Mutations in a minibinder against the Nonlabens nucleoid-associated protein A9Q93_01925

The starting design is an 84-residue minibinder that lays two helices and an N-terminal loop against a largely helical target, the nucleoid-associated protein A9Q93_01925 from Nonlabens.

Target: MFGDISGMMGKLKETQQKVEDTKKRMDTVLIDEQSSDGLLKVTVTASRTIKNIIVADELLEDKEQLEDYLVMVTNKALSKAEGIYDAEVAAVAKDGMPNIPGMDMFK

Starting design: RRDRYPGLRRPIPLTGAERRRLERRVRENDREARMYRRARERFERLAAAGIGNPEASRILAEFAGIFAYIHIIQANVAREDLDD

Binder helix 2 runs across two target stretches, Met9 to Gln16 and Glu82 to Pro101. Helix 1 lies mainly against the target's tail, around Phe106, and the loop reaches target Ser36 and Tyr69. All structures and outcomes here are computed rather than measured, and may be mistaken. Each mutant is compared with the template, the best design up to that point.

1. Were the binder to take on arginine 10 to leucine and glutamate 62 to arginine, predicted binding would weaken. Arg10, in the loop, has no stable partner, while Glu62 on helix 2 hydrogen-bonds to target Gln16. Arginine might seem to suit nearby target Glu20, but the mutant cannot be placed reliably, so the cause remains open.

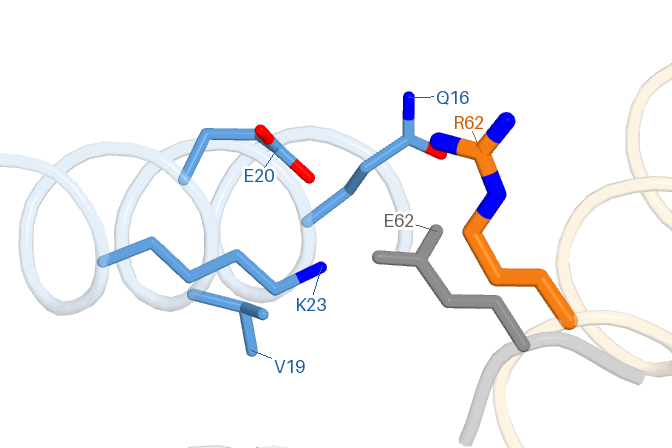
Glutamate 62 to arginine near target Gln16 and Glu20, with the old side chain gray, the new one orange and target residues blue. Throughout, dashed lines are the polar contacts of just the one model drawn; the discussion ignores those that don't recur across predictions.

2. Phenylalanine 63 to valine likely disfavors complex formation, and strongly. In the template, this helix 2 ring lies against target Leu12, Thr15, Gln16 and Met97. Valine is presumably too short to span them, although the mutant's pose is uncertain.

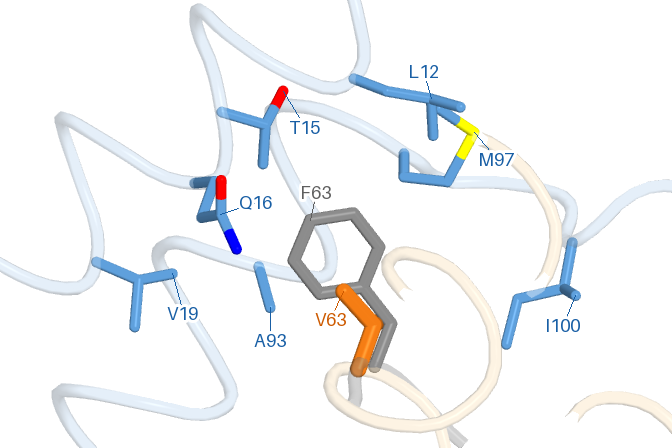
Phenylalanine 63 to valine, overlaid on the earlier pose, with target Leu12, Thr15, Gln16 and Met97.

3. The predicted outcome of arginine 10 to glutamine with leucine 46 to valine is essentially no change. Position 10 still finds no lasting partner. Val46 on helix 1 picks up target Phe2, apparently to little effect, and neither mutation is kept.

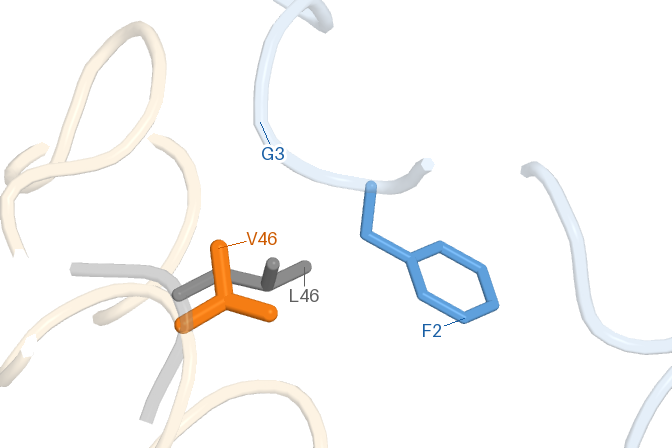
Leucine 46 to valine beside target Phe2 and Gly3.

4. For isoleucine 59 to histidine with tyrosine 69 to lysine, the computed verdict is neutral. On helix 2, His59 preserves the packing against target Leu12 and Gln16, while Lys69 trades a hydrogen bond to target Glu82 for a salt bridge to target Asp86. The effects may be small or may cancel, and the template stays.

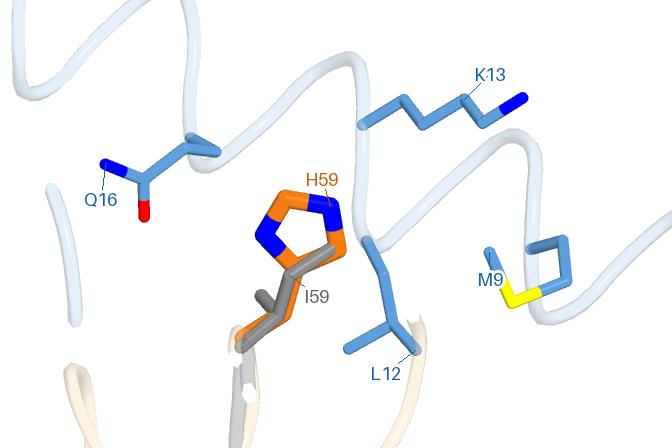
Isoleucine 59 to histidine among target Met9, Leu12, Lys13 and Gln16.

5. The mutant with isoleucine 73 to serine and valine 77 to leucine is predicted to outperform the template, and replaces it. Late in helix 2, Ile73 only grazes target Asp86, whereas serine hydrogen-bonds to it, and Leu77 just reaches target Ser79. A hydroxyl plausibly suits the carboxylate better, though either mutation could be responsible.

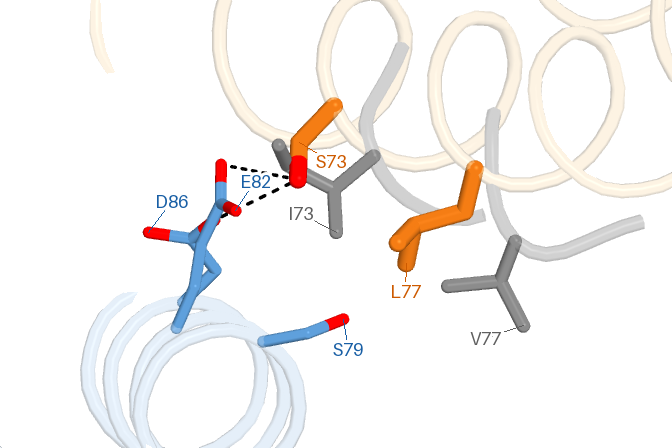
Isoleucine 73 to serine and valine 77 to leucine, with target Ser79, Glu82 and Asp86.

6. Adding alanine 56 to methionine and isoleucine 70 to histidine would bring a large gain in modelled binding. Met56 settles against target Met8 and Met9, which alanine hardly reaches. Further along helix 2, His70 keeps target Ala87 and Ala90 but no longer packs against target Asp86. Fuller nonpolar packing and added polarity near the acid may both help, and both mutations are carried forward.

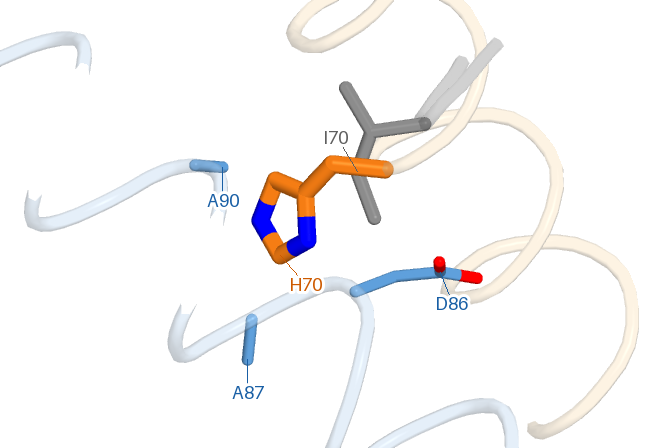
Isoleucine 70 to histidine against target Asp86, Ala87 and Ala90.

7. Phenylalanine 67 to proline is expected to disfavor the complex severely. The ring touches target Ala90, Ala93, Lys94, Met97 and Phe106, of which proline retains only Lys94. Lacking a backbone amide hydrogen, proline probably disturbs helix 2 as well.

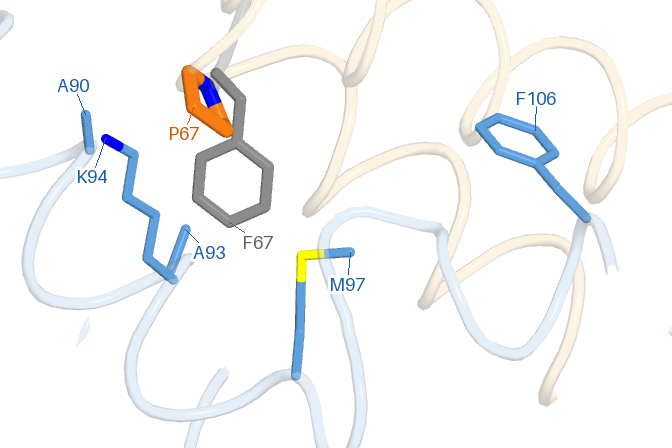
Phenylalanine 67 to proline, with target Ala90, Ala93, Lys94, Met97 and Phe106.

8. The computed outcome of leucine 8 to phenylalanine with phenylalanine 43 to tryptophan is a loss of engagement. In the loop, Phe8 adds target Val73 to the existing contacts with target Tyr69 and Met72. On helix 1, Trp43 keeps target Met105 but loses Phe106. The extra bulk may unsettle neighbors, since binder Arg4, Arg9 and Arg42 also lose polar contacts.

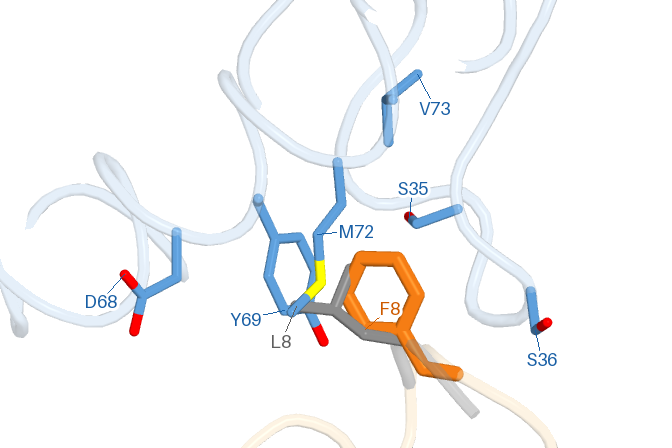
Leucine 8 to phenylalanine near target Tyr69, Met72 and Val73.

9. On isoleucine 66 to methionine, the predicted verdict is detrimental. Isoleucine, midway along helix 2, rests on target Val89 and Ala90, while methionine merely brushes target Val19 and Ala93. The compact, branched shape seems to fit this patch better.

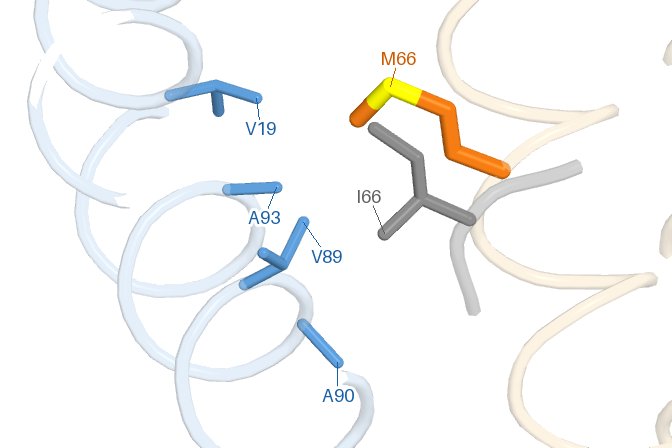
Isoleucine 66 to methionine among target Val19, Val89, Ala90 and Ala93.

10. With phenylalanine 63 to serine, the binder is predicted to fall far below the template. Serine keeps target Met97 but gives up target Leu12, Thr15 and Gln16. As with valine, a small side chain appears unable to bridge the two target stretches.

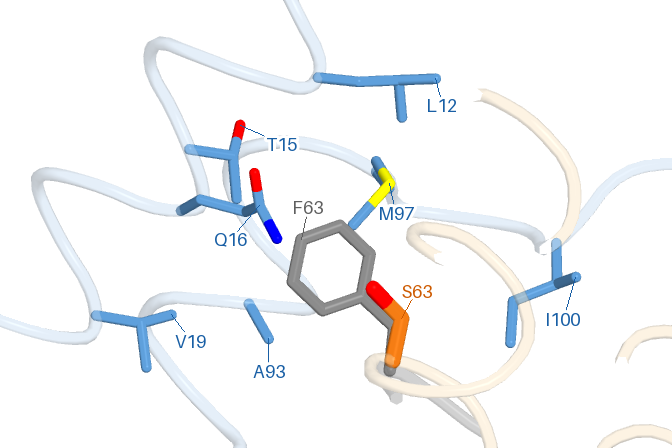
Phenylalanine 63 to serine, with target Leu12, Thr15, Gln16 and Met97.

11. Were the template to acquire tyrosine 5 to lysine and phenylalanine 43 to isoleucine, predicted binding would drop sharply. The loop's Tyr5 lies on target Gln65, Asp68 and Tyr69 and hydrogen-bonds to that aspartate, whereas lysine holds nothing steadily. Ile43 keeps target Phe106 but loses Met105. Either missing ring could account for the damage.

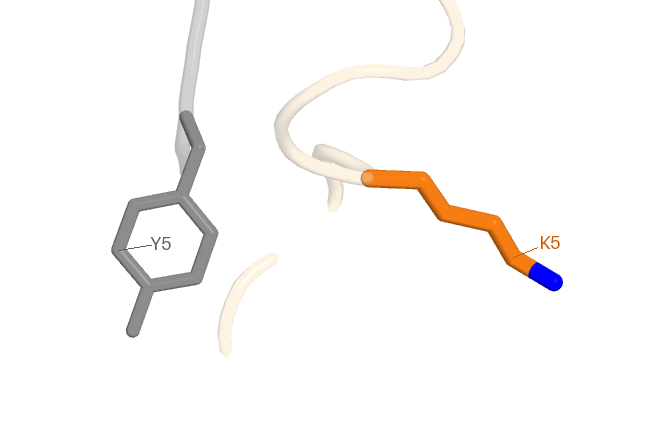
Tyrosine 5 to lysine, with the old binder overlaid on the new pose and no target residue near enough to draw.

12. Tyrosine 69 to lysine, on its own, likely favors complex formation. Tyrosine hydrogen-bonds to target Glu82 and leans on target Asp86, while lysine forms salt bridges with both, a natural match for this acidic patch. In mutant 4, His59 or the different surroundings may have hidden the benefit. Lys69 joins the template.

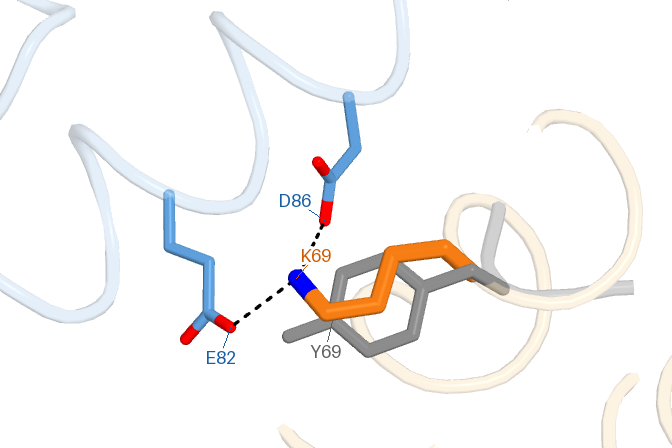
Tyrosine 69 to lysine beside target Glu82 and Asp86.

13. The modelled effect of glycine 16 to proline with serine 73 to threonine is negligible. Position 16 on helix 1 makes no persistent contact either way. Thr73 preserves the hydrogen bond to target Asp86 and adds packing there and on target Glu82, suggesting that the hydroxyl is what counts. The template is unchanged.

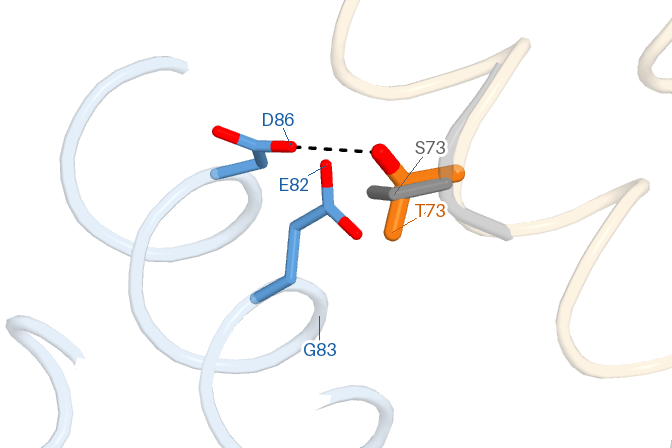
Serine 73 to threonine near target Glu82, Gly83 and Asp86.

14. Isoleucine 59 to glutamine with glutamate 80 to serine comes out as inconsequential in the prediction. Gln59 exchanges packing on target Leu12 for a hydrogen bond to target Gln16, which binder Glu62 releases. Near the end of helix 2, Ser80 loses glutamate's hydrogen bond to target Ser79. These changes may balance, and neither is retained.

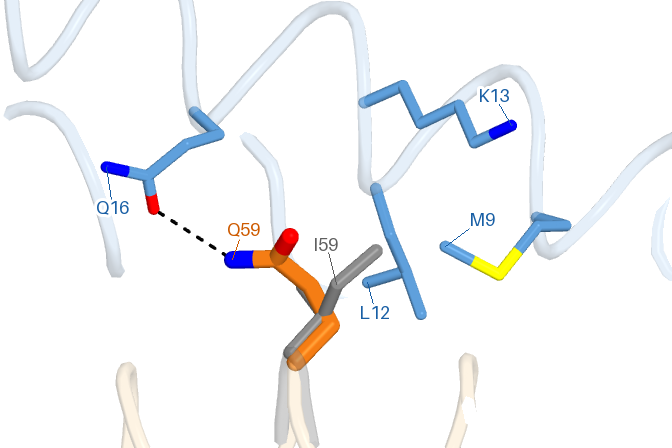
Isoleucine 59 to glutamine among target Met9, Leu12, Lys13 and Gln16.

15. Tyrosine 5 to phenylalanine with leucine 60 to proline is predicted to underperform the template by a wide margin. Phe5 lacks the hydroxyl that bonded to target Asp68 and lies on target Tyr69 and Met72. Pro60 keeps target Leu12 but loses target Met105, and the binder shifts. Proline inside helix 2 is a likely culprit, though its effect is not isolated.

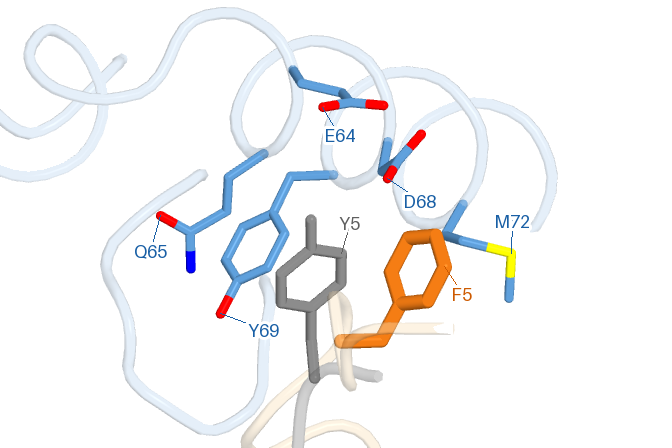
Tyrosine 5 to phenylalanine near target Gln65, Asp68, Tyr69 and Met72.

16. Changing tyrosine 36 to leucine would leave computed binding about the same. Either side chain reaches from helix 1 to target Phe106, so an aromatic ring seems dispensable here. The template keeps tyrosine.

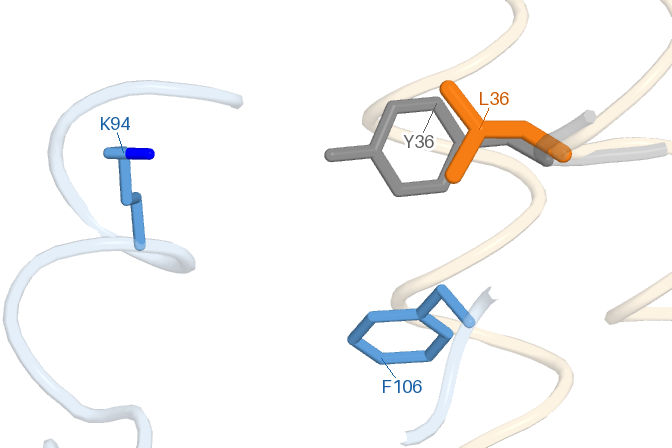
Tyrosine 36 to leucine, with target Lys94 and Phe106.

17. Glutamate 62 to aspartate likely leaves complex formation unaffected. The shorter acid loses the hydrogen bond to target Gln16 but no longer sits close to the negative charge of target Glu20, perhaps an even trade. Glutamate stays.

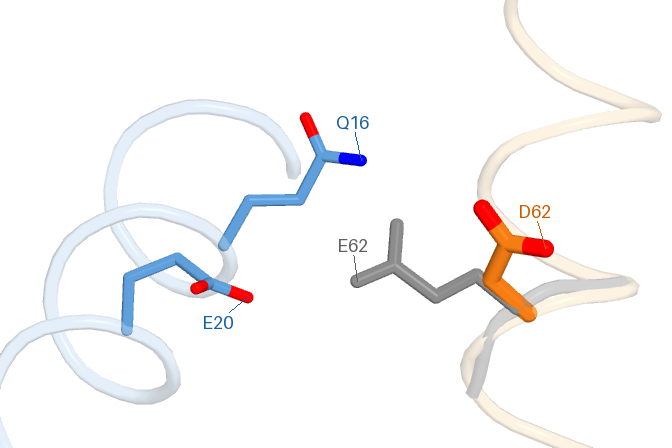
Glutamate 62 to aspartate beside target Gln16 and Glu20.

The best design overall is mutant 12, which carries Met56, Lys69, His70, Ser73 and Leu77 and is predicted to bind far better than the start.

Final design: RRDRYPGLRRPIPLTGAERRRLERRVRENDREARMYRRARERFERLAAAGIGNPEMSRILAEFAGIFAKHHISQANLAREDLDD

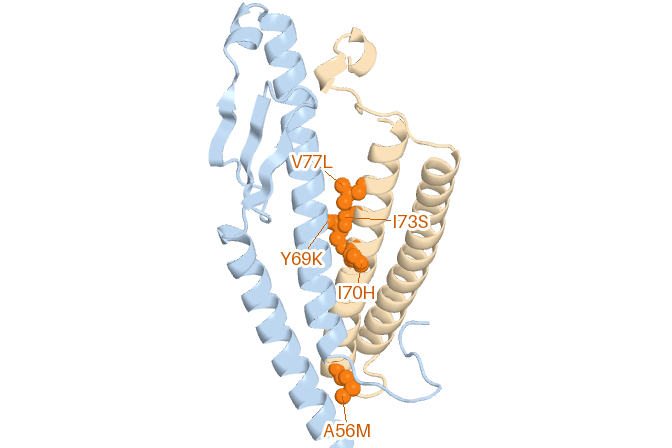
The final complex, with the target pale blue, the binder pale orange and side chains that differ from the start as orange spheres.

The predictions favor a nonpolar core on binder helix 2, with large rings at 63 and 67 and a branched isoleucine at 66. Methionine at 56, against the target's methionines, is favored together with histidine at 70. Where the helix passes target Glu82 and Asp86, the preference turns polar: lysine at 69 and a small hydroxyl side chain at 73, the latter tested only alongside leucine at 77. Binder Tyr5 and Phe43 look worth keeping, though that evidence comes from paired mutations, while positions 36 and 59 tolerate the alternatives tried and 62 accepts either acid. The predictions argue against shrinking Phe63, replacing Ile66 with methionine, or putting proline into helix 2.